Fitting a minibinder to an actinomycete heme-binding protein

The site on this heme-binding protein from Actinomycetes poses a mixed chemical problem. Greasy side chains lie among charged ones and glycine-containing loops with exposed backbone. A binder has to cover the nonpolar patches while finding partners for any polar groups it takes away from water.

The target sequence: MLTMAGLKRPDYLWISILIDVAKAEARDLGVALSFAVVDADAHLLYFERQPEAPLFSCALSQDKAFTAARTGRSTADWSDLLEDCLVLPGDATTVERFLPLPGGEPIALSGRTMGALGVAGGTSRQDAAVALSAVSSLKVLDDGA

The starting binder, a helical chain of 72 residues: MKKKDKKEVKKLYKKAKKKIKKLVKKYKDPKTPKYIKLKILKEIDDIVDEVFDVDKEKSILLQKFLDKLLNQ

Predicted complex (target, then binder):
Amino acid sequence: MLTMAGLKRPDYLWISILIDVAKAEARDLGVALSFAVVDADAHLLYFERQPEAPLFSCALSQDKAFTAARTGRSTADWSDLLEDCLVLPGDATTVERFLPLPGGEPIALSGRTMGALGVAGGTSRQDAAVALSAVSSLKVLDDGA
Amino acid sequence: MKKKDKKEVKKLYKKAKKKIKKLVKKYKDPKTPKYIKLKILKEIDDIVDEVFDVDKEKSILLQKFLDKLLNQ
Repeated sequence: MLTMAGLKRPDYLWISILIDVAKAEARDLGVALSFAVVDADAHLLYFERQPEAPLFSCALSQDKAFTAARTGRSTADWSDLLEDCLVLPGDATTVERFLPLPGGEPIALSGRTMGALGVAGGTSRQDAAVALSAVSSLKVLDDGA
Repeated sequence: MKKKDKKEVKKLYKKAKKKIKKLVKKYKDPKTPKYIKLKILKEIDDIVDEVFDVDKEKSILLQKFLDKLLNQ
């Protein structure tokens, strides 16, 4: 995490690490993506659309992050539940921006809820892999500290 | 890639575009319930994944086509 010299800003090192890993994974997959990070209350902390990422990925990445933060559950898990269920779960009806598509991952470090990452713009498997890799890498670094 | 395989990929891609066009039309219909719209998005994801498994470049083109439809 880098800060501007002479500027007093909150330290968002965990966001910088998260996004660096996500971008490295997107680069390895050869795909352009949008990334959204929200805090534990689902307020937006970071958003980036990479060049060439589809325009629809802007809203989807944010909705995935919001859904993961508000439900505490990976949106890949929600996607599996939606496929298996005939009726939308009650939790889903209380989440206004509910989006059960893979690519949203909640973030908890040392038992503390930090927020969530949302990734959109690739295939559903690419979105999920990038989000999971980034959150998992952050957890590994936190555990080794 | 053999000419036969290339022809089959083109056929799959054309079929995928047709399916996505129908799904987006239903997705945009104001009478479509929210839970059906979510299932439509999931089905579109599955179609994109299926095309990707056969031809990565066609999957990218399909996503651009989807983007165009959603922004009309």

All structures and outcomes here are model predictions, and experiments might tell a different story. Each round mutates the incumbent, the best design so far, and is judged against it. Mutations always refer to the binder, whose second and third helices face the target.

Round 1. What does D46N do at a helix 2 position with no steady target contact? Prediction: the variant is more likely to bind, by the model, and becomes the incumbent. N46 only grazes target E83, while binder K42 gains a hydrogen bond to target S79. Removing a negative charge near E83 may ease repulsion.

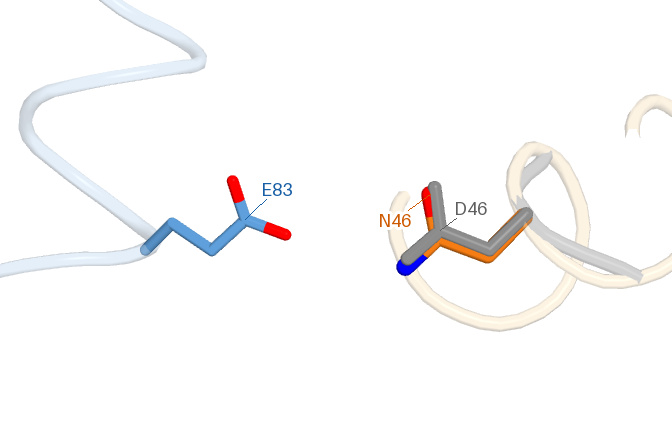
D46N beside target E83, with the old side chain gray, the new one orange and target residues blue. Dashes in these pictures mark polar contacts in a single prediction; some don't hold up in repeat predictions, and the text doesn't count them.

Round 2. How does V48T fare, where the helix 2 valine rests against target T123? Prediction: binding is greatly reduced, so V48 stays. T48 hardly reaches T123, and binder D49 and Q63 lose hydrogen bonds to target S124 and G121, respectively. Threonine has valine's shape with a hydroxyl replacing a methyl, so this spot probably prefers nonpolar carbon.

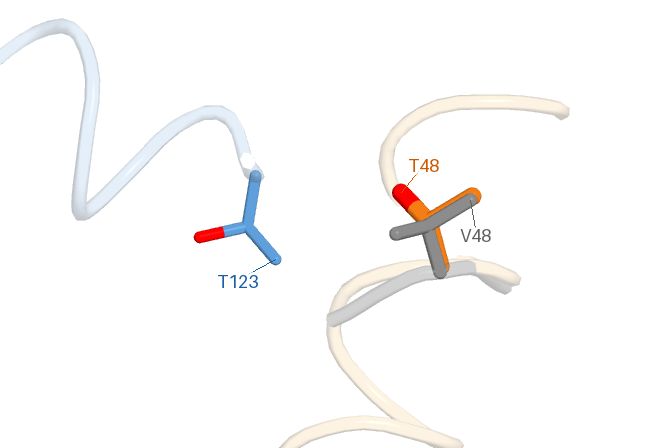
V48T with target T123.

Round 3. What happens with K39W and D67M? K39, in helix 2, leans on target L82. D67, in helix 3, lies against target P54, L55 and F56 and hydrogen-bonds to the backbone of the latter two. Prediction: the pair is very harmful and is dropped. The model cannot place the binder confidently. Methionine cannot reproduce those hydrogen bonds, though the bulky tryptophan may also contribute.

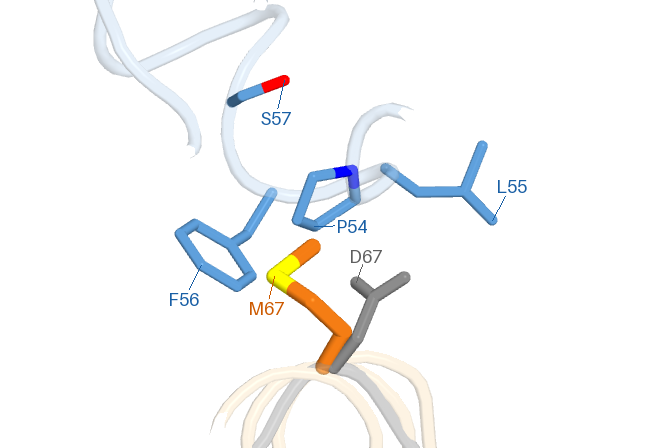
D67M laid onto the earlier design's pose, with target P54, L55, F56 and S57.

Round 4. How about F52Y and D67E, adding a hydroxyl to the helix 2 ring on target T123 and lengthening the acid that holds the L55 and F56 backbone? Prediction: the variant binds far worse and is set aside. Y52 touches both T123 and Q126, but E67 keeps only packing against F56, and binder L41 loses target L101. The lost hydrogen bonds suggest that reach matters as well as charge, although Y52 could share the blame.

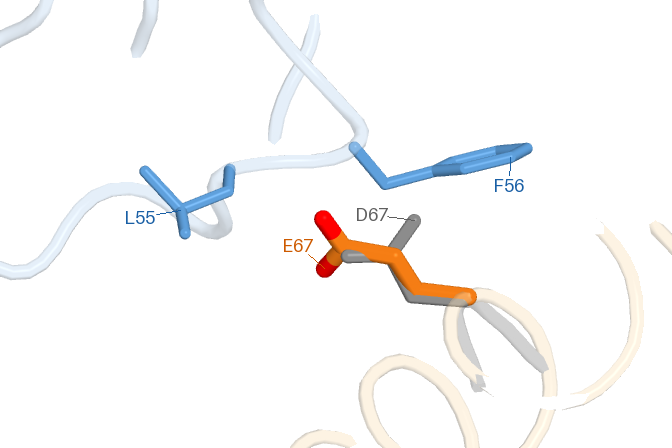
D67E with target L55 and F56, the old binder laid onto the new pose.

Round 5. What follows from L38E and N46A, when the helix 2 leucine covers target F98 and P100 and the asparagine brushes E83? Prediction: binding is sharply reduced, and neither is kept. No reliable binding arrangement emerges. A carboxylate on a greasy patch is the likelier problem, but the two effects cannot be separated.

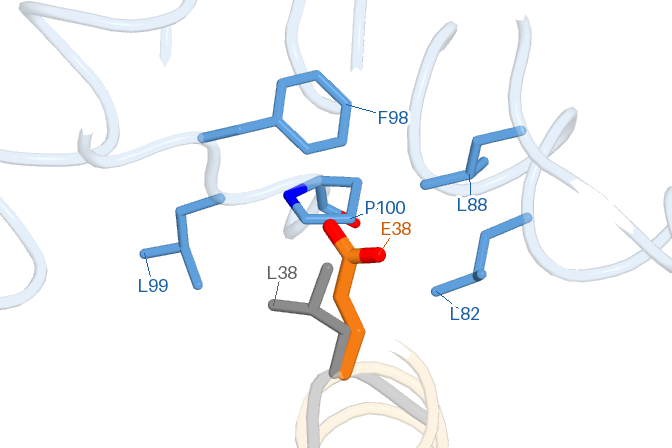
L38E laid onto the earlier design's pose, near target L82, L88, F98, L99 and P100.

Round 6. What do D53Q and D67W bring? D53, in helix 2, forms a salt bridge with target R125, and D67 bonds to the L55 and F56 backbone. Prediction: the variant is much less likely to bind, by the model, and is discarded. Its placement is uncertain. Giving up the charge pair, the backbone bonds or both could explain that.

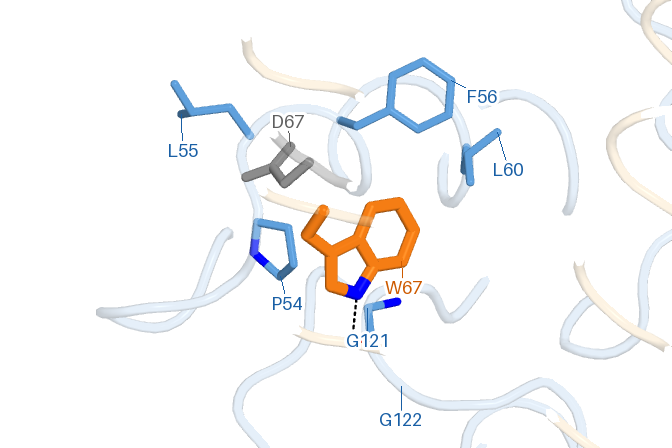
D67W among target P54, L55, F56, L60, G121 and G122.

Round 7. Where do L12S and Q63L lead? L12, in helix 1, has no steady target contact, while Q63, in helix 3, hydrogen-bonds to the backbone of target G121 and G122. Prediction: binding is improved, and both enter the incumbent. S12 stays clear of the target, and L63 lies against G122. Glycine may offer a flat surface for leucine to cover, but neither mutation is tested alone.

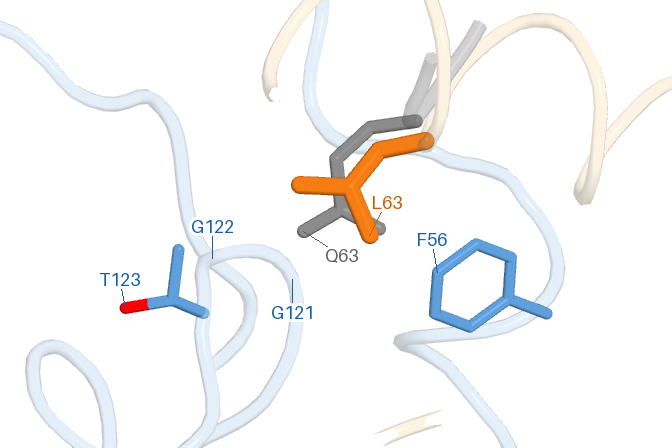
Q63L with target F56, G121, G122 and T123.

Round 8. What is the effect of L66A, shortening a helix 3 side chain that meets target F56? Prediction: it is very harmful, and L66 remains. A66 makes no lasting contact, and binder K39 loses its packing on target L82. Alanine is probably too short to shield the aromatic ring.

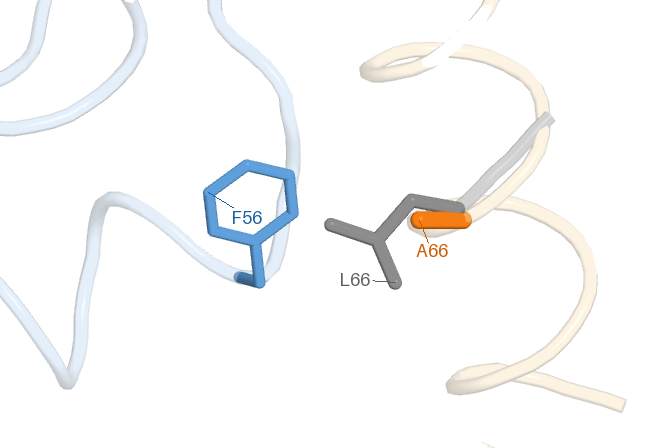
L66A with target F56.

Round 9. How does V48T, at the contact with target T123, behave alongside D5T, at a helix 1 position with no steady contact? Prediction: the variant binds worse and is not adopted. T5 finds no partner, and T48 again only skims T123. This fits the nonpolar preference inferred in round 2.

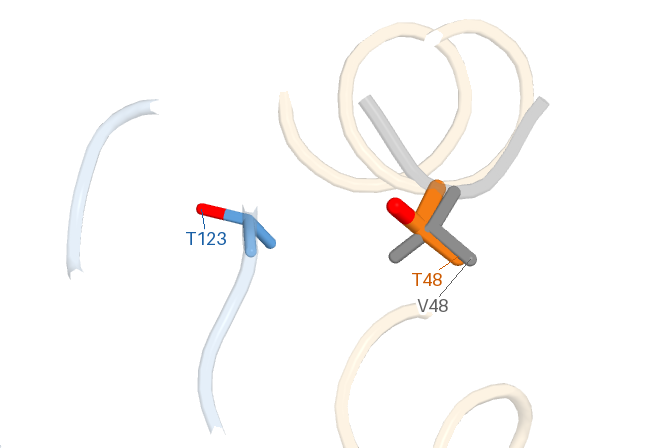
V48T beside target T123.

Round 10. What comes of K39L and D67Y? K39 now both packs against target L82 and hydrogen-bonds to the C85 backbone, while D67 holds the L55 and F56 backbone. Prediction: binding is greatly reduced, leaving the incumbent in place. The model finds no convincing complex. Leucine cannot donate lysine's hydrogen bond, and tyrosine is unlikely to mimic a short carboxylate, so either could be responsible.

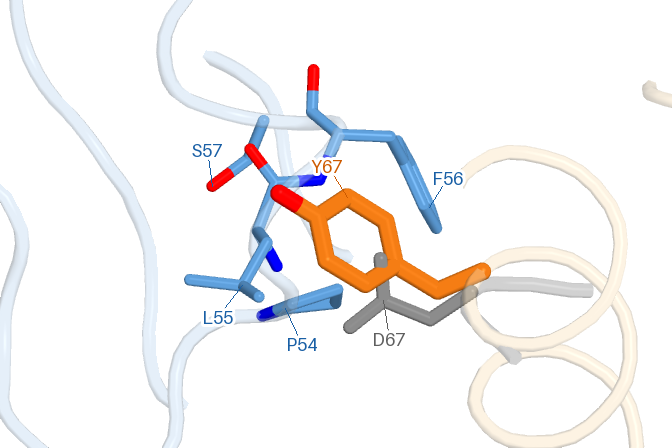
D67Y laid onto the earlier design's pose, with target P54, L55, F56 and S57.

Round 11. What about D67G and L70F, removing the aspartate side chain at target P54, L55 and F56 and enlarging a helix 3 leucine that also touches F56? Prediction: the variant is far less likely to bind, by the model, and is dropped. Again the pose is uncertain. Glycine forfeits the side-chain hydrogen bonds and may loosen the helix, while F70's own effect is unknown.

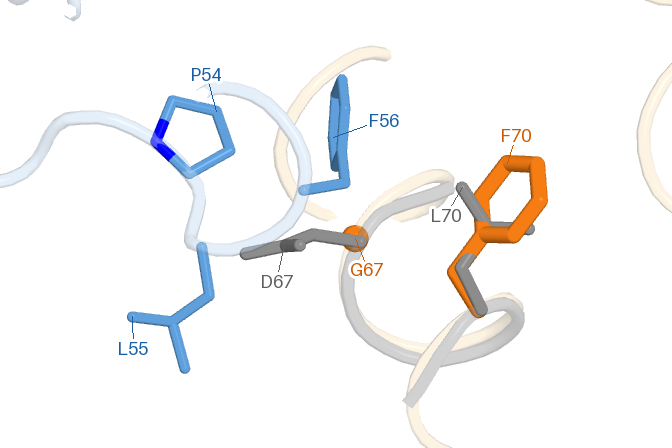
D67G and L70F with target P54, L55 and F56.

Round 12. How do D45A and L63Y work out, where D45 in helix 2 lies against target S124 and L63 against G122? Prediction: the pair is very harmful and is not kept. A45 scarcely meets S124. Y63 spreads over P54, F56, G121 and G122 and hydrogen-bonds to the G122 backbone, yet binder L41 and V48 lose target L101 and T123. The large ring may displace helix 2, or trimming D45 may unsettle it.

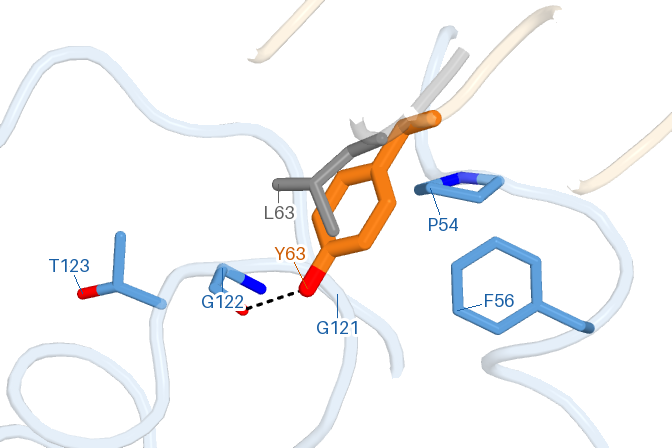
L63Y with target P54, F56, G121, G122 and T123.

Round 13. What do K34R and L63N change? K34, in helix 2, hydrogen-bonds to the backbone of target T93 and V95, and L63 covers G122. Prediction: binding is essentially unchanged, so the incumbent stands. R34 extends its backbone bonding to E96 and F98. N63 touches F56 and bonds to the G121 and G122 backbone. The added hydrogen bonds may merely replace those made with water.

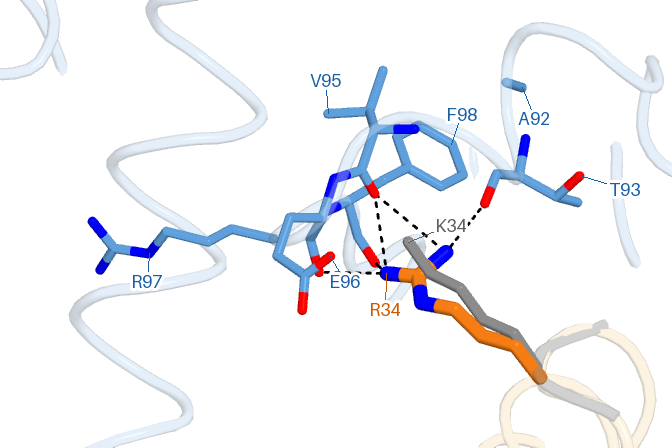
K34R with target A92, T93, V95, E96, R97 and F98.

Round 14. What does D49G do? This helix 2 aspartate hydrogen-bonds to target S124's side chain and backbone, and meets R125 through packing, a backbone hydrogen bond and a salt bridge. Prediction: the variant binds far worse, and D49 is retained. G49 has only a glancing contact with R125, and binder V48 and K39 lose their packing on T123 and L82. The aspartate probably positions helix 2, which glycine may also destabilize.

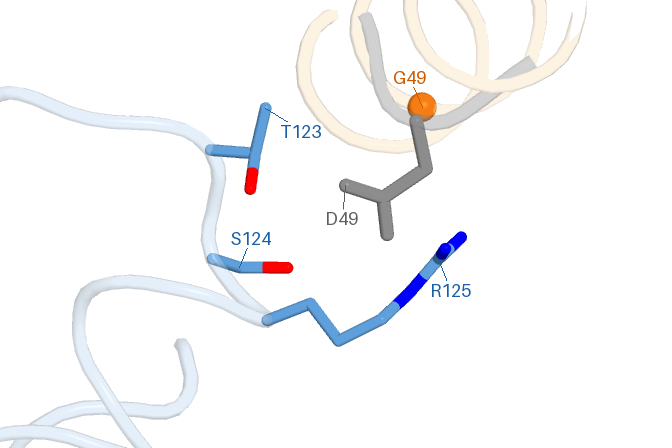
D49G with target T123, S124 and R125.

Round 15. What results from F52G and K56N, when F52 rests on target T123 and K56, in helix 3, hydrogen-bonds to the L29 backbone? Prediction: the pair is helpful, and both are carried forward. G52 has no steady contact, and N56 hydrogen-bonds to target Q126. Binder D49 packs against S124 but gives up its salt bridge and backbone bond with R125. Smaller side chains may let the helices settle differently, though the contacts do not clearly explain the gain or assign credit.

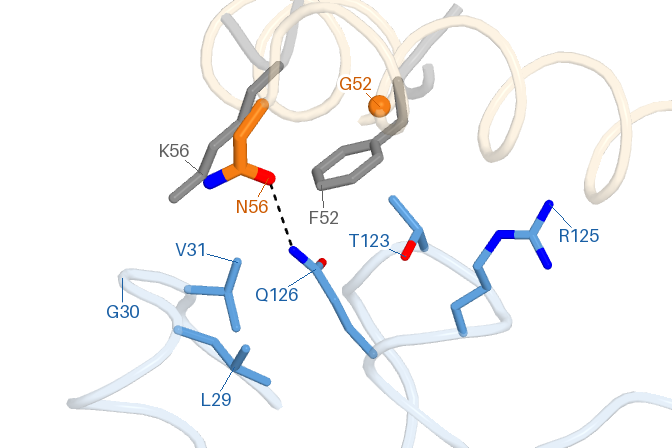
F52G and K56N with target L29, G30, V31, T123, R125 and Q126.

Round 16. How do Y35L and E57K perform? Y35, in helix 2, just brushes target L86, and E57, in helix 3, has no steady contact. Prediction: the pair is harmless but no real improvement, and is not adopted. L35 grazes L82, K57 finds no partner, and binder K42 gains a salt bridge with target E83. Both mutated positions appear peripheral.

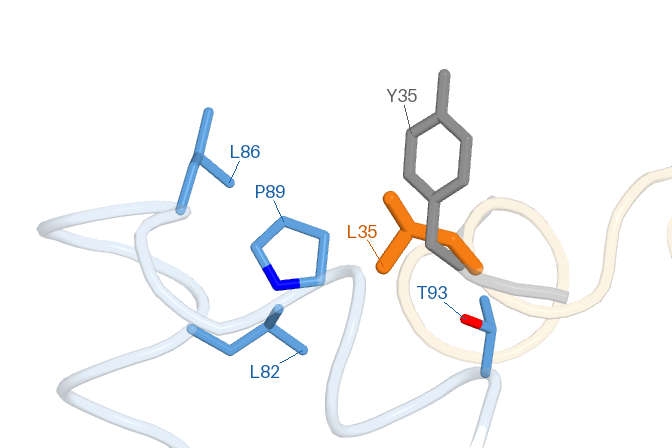
Y35L with target L82, L86, P89 and T93.

Round 17. What happens when K34E reverses the charge of a lysine now bonded to the backbone of target V95 and E96? Prediction: binding is about the same, and K34 stays. E34 has no steady contact. Together with round 13, this suggests that these backbone bonds add little.

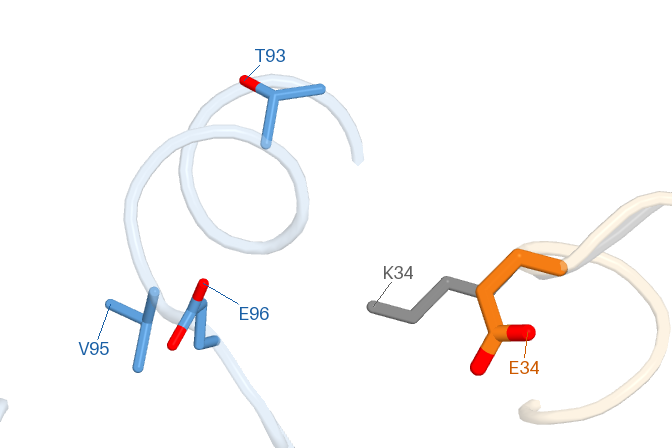
K34E with target T93, V95 and E96.

The best design is the incumbent from round 15, carrying L12S, D46N, F52G, K56N and Q63L. It is predicted to bind far better than the start, with a confidently modelled interface.

The final sequence: MKKKDKKEVKKSYKKAKKKIKKLVKKYKDPKTPKYIKLKILKEIDNIVDEVGDVDNEKSILLLKFLDKLLNQ

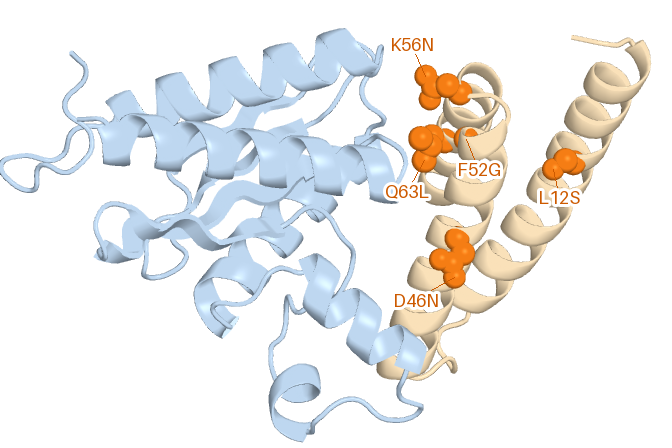
The final complex, with the target pale blue, the binder pale orange and side chains that differ from the start as orange spheres.

What does this target want? The predictions favor nonpolar side chains at binder V48, against target T123, and L66, against F56, plus an aspartate at binder 49 to hydrogen-bond with S124. Single mutations support all three. They also favor binder D67 at the L55 and F56 backbone: every replacement is predicted to bind far worse, though each comes with a second mutation.

With less direct evidence, the predictions favor keeping binder L38 on target F98 and P100, K39 at L82 and C85, D45 on S124, D53 paired with R125, and L70 on F56. Binder L41 and I60 add untested packing on target L101 and V31. Neutral N46 is preferred to an acid near target E83, and G52 with N56 is favored as a pair. Position 63 appears to accept leucine, glutamine or asparagine, while 34, 35 and 57 look permissive.

The predictions argue against making the greasy contacts polar, shortening L66, replacing D49 or D67, and assuming that extra contacts from a larger side chain will improve binding.